Q: What is the target, and where does the binder sit?

A: It is a bacterial beta-ketoacyl-ACP reductase, an enzyme of fatty acid synthesis. The site is an exposed strand flanked by helices. No binder here has been made or tested, so all structures and outcomes are predictions.

Q: The target sequence is: MIKERKGKIIFLSSVVATSGNAGQVNYCASKAGIEAMCKSIAREVSHRGITVNCVAPGFISTEMTDDLPSELKEKLAEAIPMNRFGSPQDVAEAVFFLSSEKASYITGTVLNVNGGMLMS

The starting 65-residue minibinder is: MEELRRRMHERLRRMRESGELVIKYGIPEGTPIAPFVYDESEVDEERIKREVIETVNNPDLFSVN

Modelled complex:
Amino acid sequence: MIKERKGKIIFLSSVVATSGNAGQVNYCASKAGIEAMCKSIAREVSHRGITVNCVAPGFISTEMTDDLPSELKEKLAEAIPMNRFGSPQDVAEAVFFLSSEKASYITGTVLNVNGGMLMS
Amino acid sequence: MEELRRRMHERLRRMRESGELVIKYGIPEGTPIAPFVYDESEVDEERIKREVIETVNNPDLFSVN
């Protein structure tokens, strides 16, 4: 039986912005769970030449975050080593890289796109 | 080509219906899950980047039951 190399699967593990107490718990559970699921599926399909990875965005400038008061946005950006929010384009570049042939030996990983906010 | 994408979405749907997402992975019910699925023939830089930008800007589009 001949196995064919096929496909790239990328999950976003942090598409929902979180703040405060209760939202933080659901955000953390969702992020951790999606990342665990990603690794489990990666193990399951790697023999078919399918890679499965996660992209974990940090603070991203979107319509939702644009509604925040400027003072709050500045305070949040100070917690980011690069001193600015990322953009949807920054996330898109990461997903595109993981979808490309240059990432063919990368599977089961979490790629942080967060300006250094979380270093792991 | 689209077969991998359909199988992944079907897999996620079954996992949600069976409770596996909650029980095995601790993912709260109603959590949007946004897989991007491509084969070699579908790796088009502008299309992929556009899809991701749309998803990041519109997370409610992935509120699937």

How do they meet?

A: Binder F36 and Y38 form backbone hydrogen bonds with target I10 and K8, pairing two strands. On one side, binder Y25 and R11 engage target S40 and E44. On the other, the binder's third helix covers the target helix from P88 to F96.

Q: True or false: I23R/S63V would favor binding over the starting design.

A: True, as predicted, and this candidate becomes the current lead. Binder position 23 has no stable contact either way, while V63 brings a nonpolar group just within reach of target S14 and V16. Neither substitution can be credited alone.

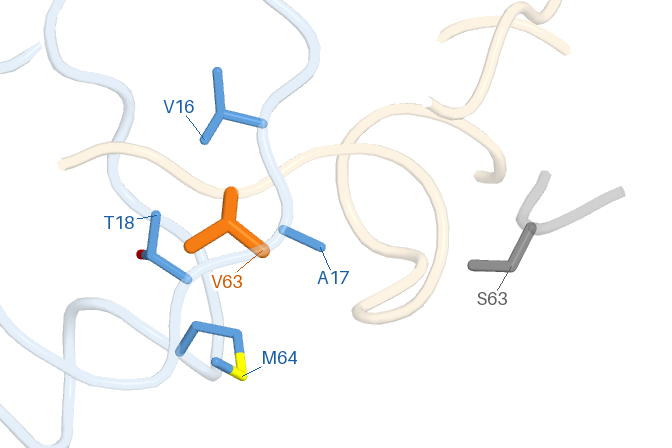
S63V near target V16, A17, T18 and M64, with the old binder overlaid on the new pose, the old side chain gray, the new orange and target residues blue. Here and below, any dashes link polar atoms that lie close in one sampled model; some don't hold up in repeat predictions, and the text doesn't count them.

Q: How would you rate P32S/F36I on that lead?

A: Most likely harmful. Binder position 32 loses its light touch on target V15. I36 keeps the backbone bond to target I10 but stops packing against it, perhaps because isoleucine lacks the ring's reach.

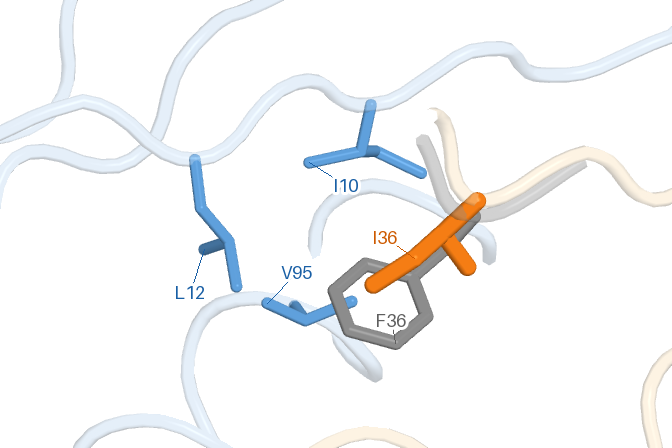
F36I beside target I10, L12 and V95.

Q: Tell me whether K49R/F62R affects binding.

A: It seems to: predicted binding weakens. Binder R49 keeps the salt bridge to target E93 but leaves F96, and R62 gives up phenylalanine's packing against target P57 and I60. Both losses of nonpolar contact may matter.

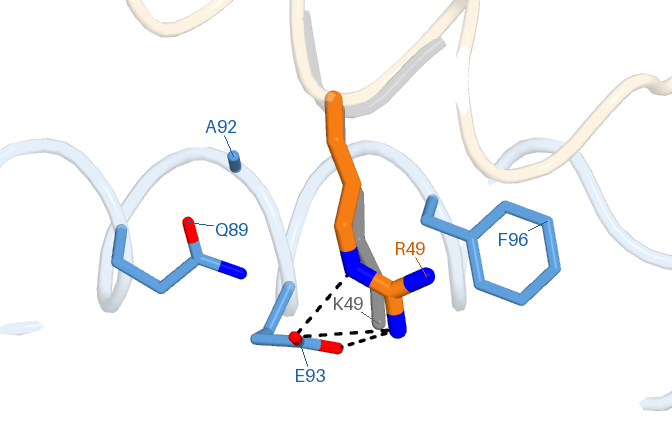
K49R among target Q89, A92, E93 and F96.

Q: Would you keep V37E/N57D or drop it?

A: Drop it; modelled binding suffers. Binder E37 still lies against target I9, plausibly a poor neighbor for a charge. D57 still grazes target T62 and P88 but no longer E63, and binder P28 leaves target N26 and S30.

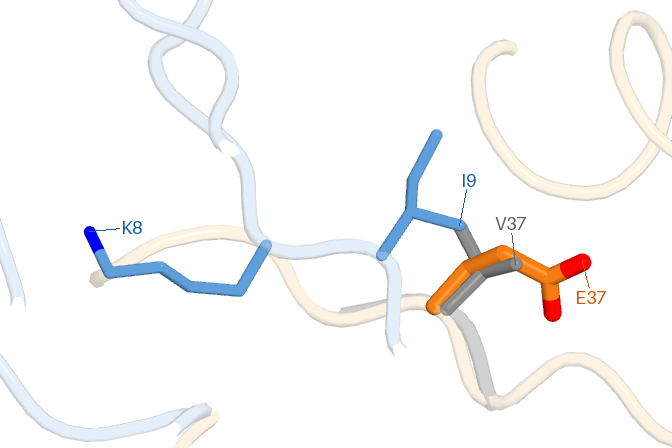
V37E beside target K8 and I9.

Q: Is I48F/N65Y likely to reinforce the interaction?

A: No, it is predicted to undermine it. Binder position 48 extends from target F96 to V95 and S99 as well, and Y65 brushes more of the target than asparagine does. These broader contacts don't explain the decline.

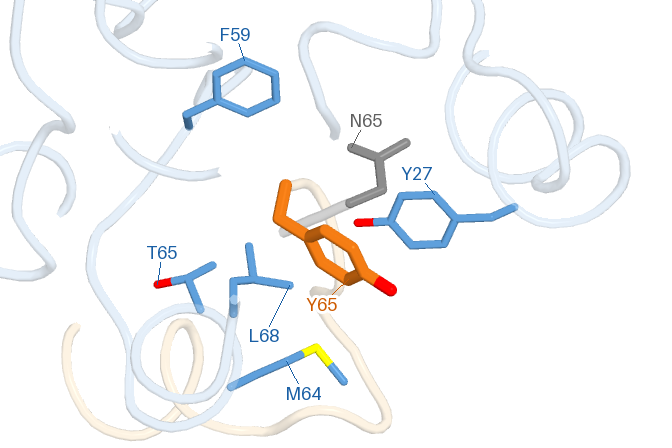
N65Y near target Y27, F59, M64 and L68.

Q: True or false: R11E/V56A would favor binding over the current lead.

A: False; it is expected to disfavor binding. Reversing the charge of binder R11 removes its salt bridge with target E44. The smaller A56 holds target P88 but no longer reaches V91.

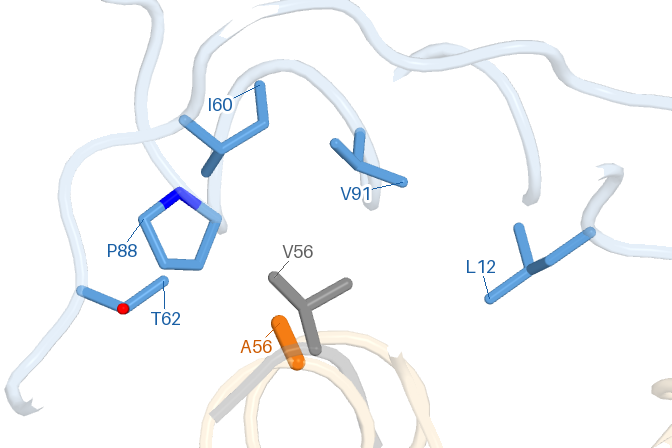
V56A near target I60, T62, P88 and V91.

Q: Rate M1L/P32V as a modification.

A: Very harmful, by the prediction. Binder positions 1 and 32 lose only faint contacts with target R5 and V15, too little to explain the drop. Proline's rigidity may help shape the loop entering the binder's strand.

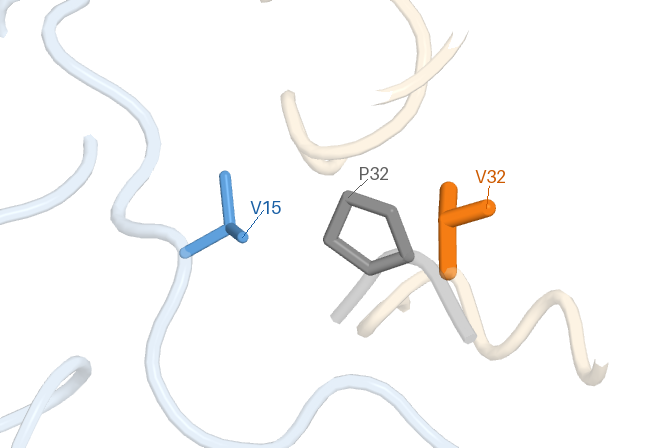
P32V near target V15.

Q: Does F36L/L61M affect binding?

A: Apparently: computed binding weakens. Binder L36 retains the ring's partners, and M61 trades a brush with target V15 for a backbone bond to K31. The cost may lie elsewhere, as binder L12 and P28 come off target F11 and A29.

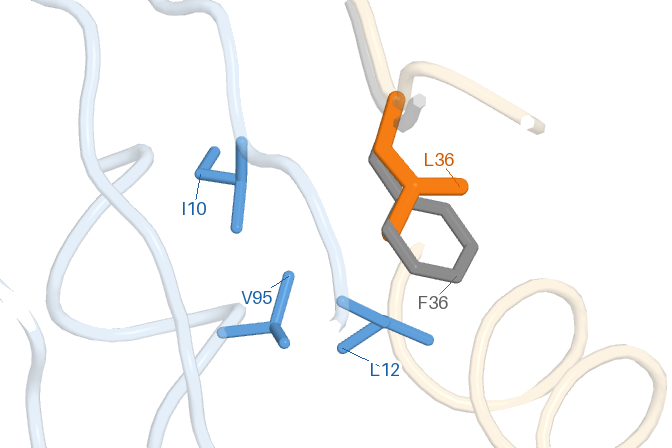
F36L beside target I10, L12 and V95.

Q: Keep or drop Y25R/F36L?

A: Drop it; predicted binding suffers badly, and the binder cannot be placed reliably. In the lead, binder Y25 lies across target G33, A36 and M37 and hydrogen-bonds to S40. Arginine probably suits that largely nonpolar patch poorly, though F36L may contribute.

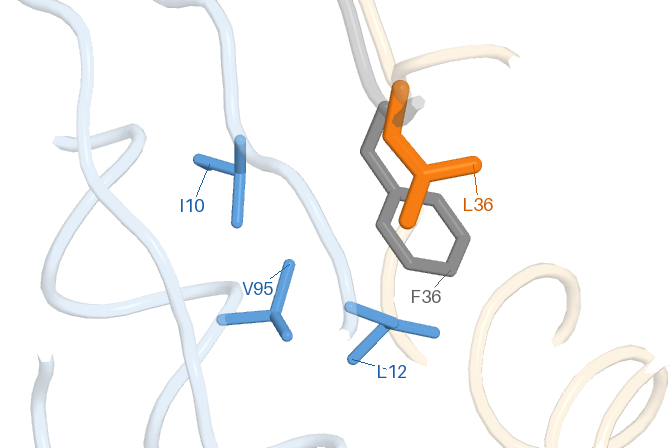
F36L with target I10, L12 and V95.

Q: Would P32N/D39I reinforce the interaction?

A: No, it is likely undermined. Binder position 32 shifts its light contact from target V15 to I34. I39 grazes only target K6, whereas aspartate also reaches R5 and G7, so a useful negative charge near basic residues may be lost.

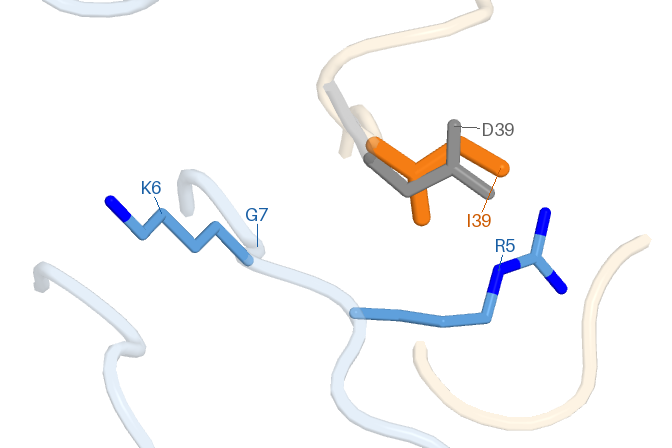
D39I near target R5, K6 and G7.

Q: True or false: E45D/N65L would favor binding.

A: False; predicted binding falls. Binder D45 stays on target F96 without glutamate's closeness to the like-charged E93, and L65 replaces glancing contacts with packing against target V16 and F59. Both look helpful, but binder P59 loses target M64, which may offset them.

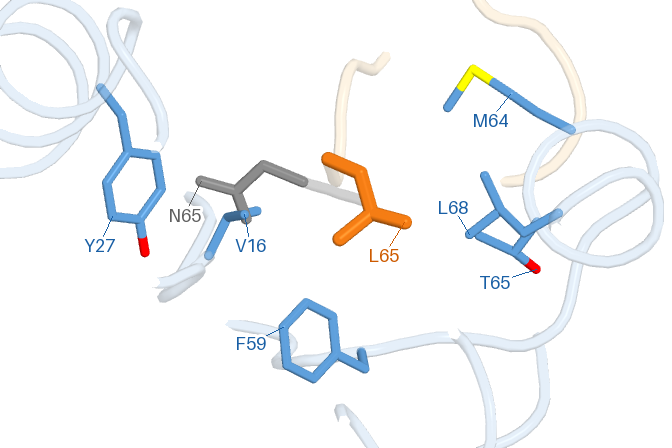
N65L near target V16, Y27, F59 and M64.

Q: How does P28F/E45Y rate?

A: Harmful, most likely. Binder F28 gains a backbone bond to target S30 but loses proline's packing against A29 and S30. Y45 hydrogen-bonds to target Q89 and E93, possibly displacing binder K49, which loses its salt bridge and its contact with target F96.

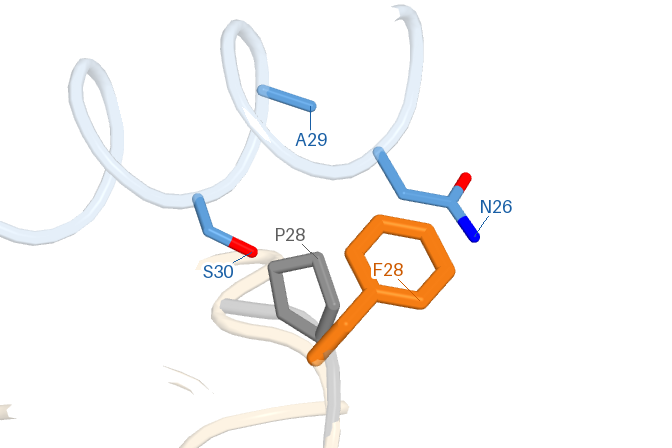
P28F beside target N26, A29 and S30.

Q: Tell me whether V22T/P35I affects binding.

A: It seems to: predicted binding improves, and this candidate becomes the current lead, retaining I23R/S63V. Binder position 22 has no lasting contact either way. I35 rests against target I9 as well as F11, and binder P32 gains a backbone bond to target S14, although the binder's first helix loses some packing. Isoleucine suits strands better than proline and may extend the pairing, but its effect is not isolated.

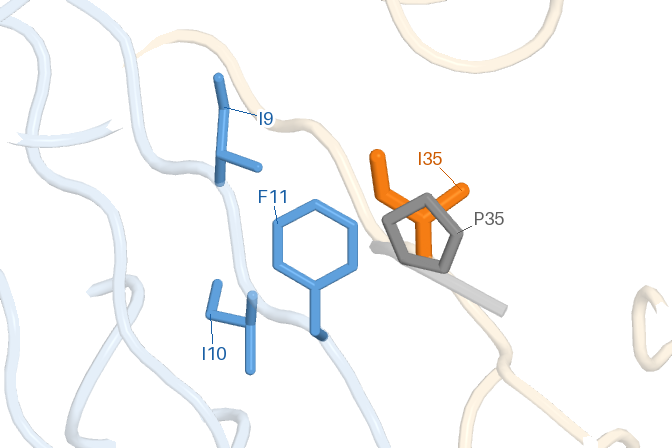
P35I beside target I9, I10 and F11.

Q: Would you keep G26R/A34L on this lead?

A: No, drop it; modelled binding suffers. Binder L34 keeps its backbone bond to target L12 and adds packing with V15. However, R26 loses a light contact with target G33, and neighboring binder I27 and P28 lose packing, suggesting that this turn prefers glycine's flexibility.

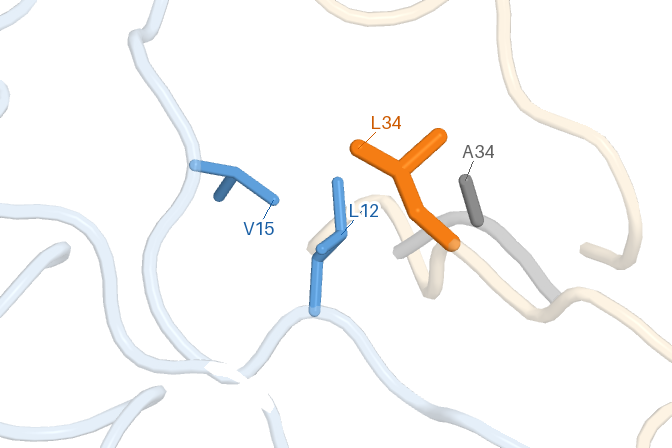
A34L beside target L12 and V15.

Q: Is I48V/F62Y likely to reinforce the interaction?

A: No, it likely stays as is, and so does the lead. Binder V48 still meets target F96, while Y62 holds target L12 but loses S14. Similar side chains seem tolerable here.

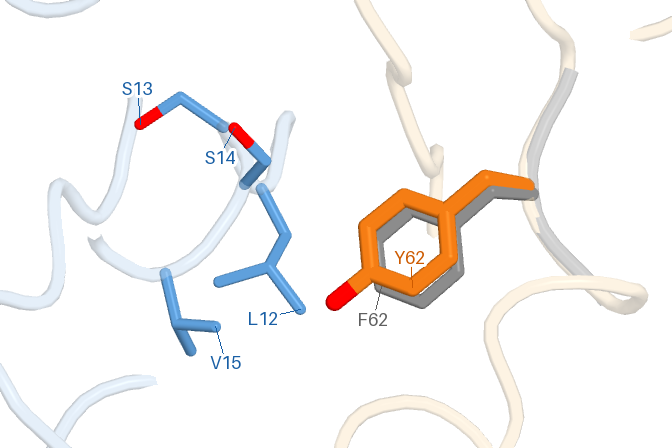
F62Y near target L12, S13, S14 and V15.

Q: True or false: P32V/F62A would favor binding.

A: False; it is predicted to disfavor binding strongly. Binder V32 preserves the backbone bond to target S14, but A62 loses the ring's packing against target L12 and S14. Both the missing ring and a looser loop could contribute.

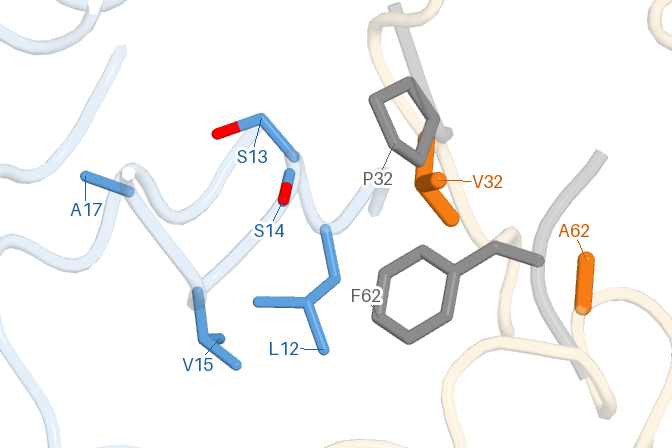
P32V/F62A near target L12, S14, V15 and A17.

Q: What is your rating of F36L/D44P?

A: Probably harmful. Binder L36 keeps its backbone bond but comes away from target L12 and V95, perhaps underfilling that space. P44 loses a faint contact with target F96, and binder P32 loses its bond to target S14.

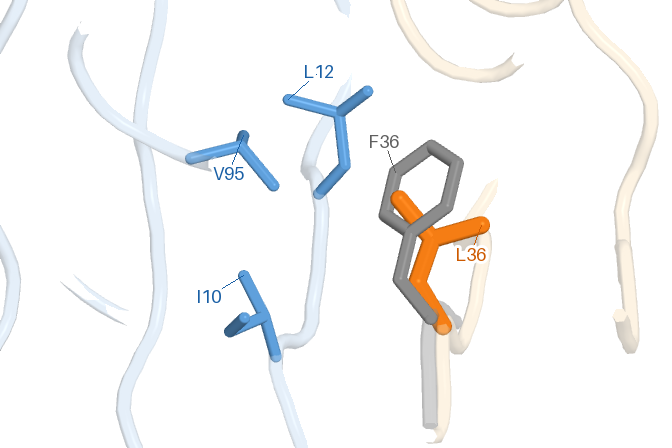
F36L near target I10, L12 and V95.

Q: Does R11Q/V43H change binding?

A: It appears to: computed binding weakens. Binder H43 keeps valine's contact with target F96 and adds S99 and S100, hydrogen-bonding to S99. Yet Q11 cannot form the salt bridge with target E44, and binder P32 loses its backbone bond, which together may outweigh those gains.

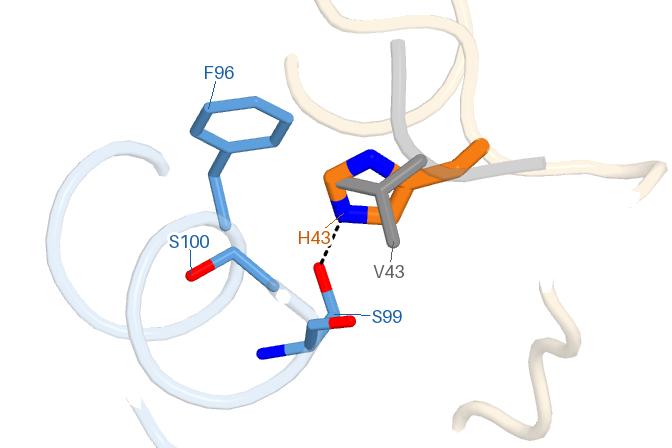
V43H beside target F96, S99 and S100.

Q: Which design comes out best?

A: The one carrying V22T/I23R/P35I/S63V, which has a confidently modelled interface and is predicted to bind better than the start. Its sequence is: MEELRRRMHERLRRMRESGELTRKYGIPEGTPIAIFVYDESEVDEERIKREVIETVNNPDLFVVN

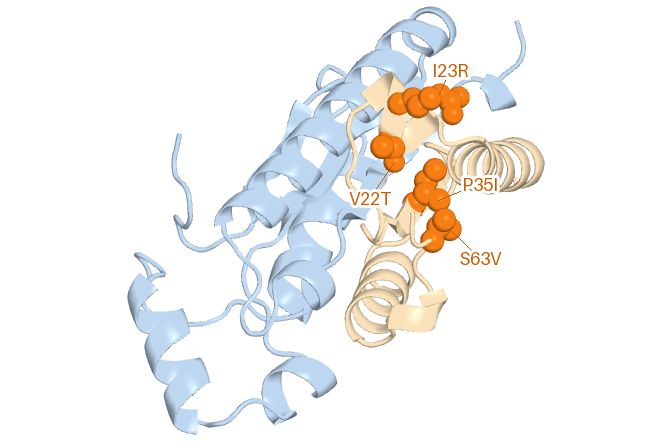
The final complex, with the target pale blue, the binder pale orange and the V22T/I23R/P35I/S63V side chains as orange spheres.

Q: What does this target want from a binder?

A: The predictions favor a binder strand that pairs along target K8 to S14 and presents nonpolar side chains: isoleucine at 35, phenylalanine at 36 and valine at 37. Around it, they favor binder Y25 against the helix bearing target S40, an aromatic ring at binder position 62, and binder R11 and K49 opposite target E44 and E93. Aliphatic residues at binder positions 48, 52, 53 and 56 cover the other target helix.

They disfavor replacing binder G26, P28 or P32, shrinking F36 or F62, removing R11's positive charge, and putting charges against nonpolar patches. Extra contacts often fail to help when existing ones are lost. Since every substitution comes paired with another, each of these preferences remains an inference.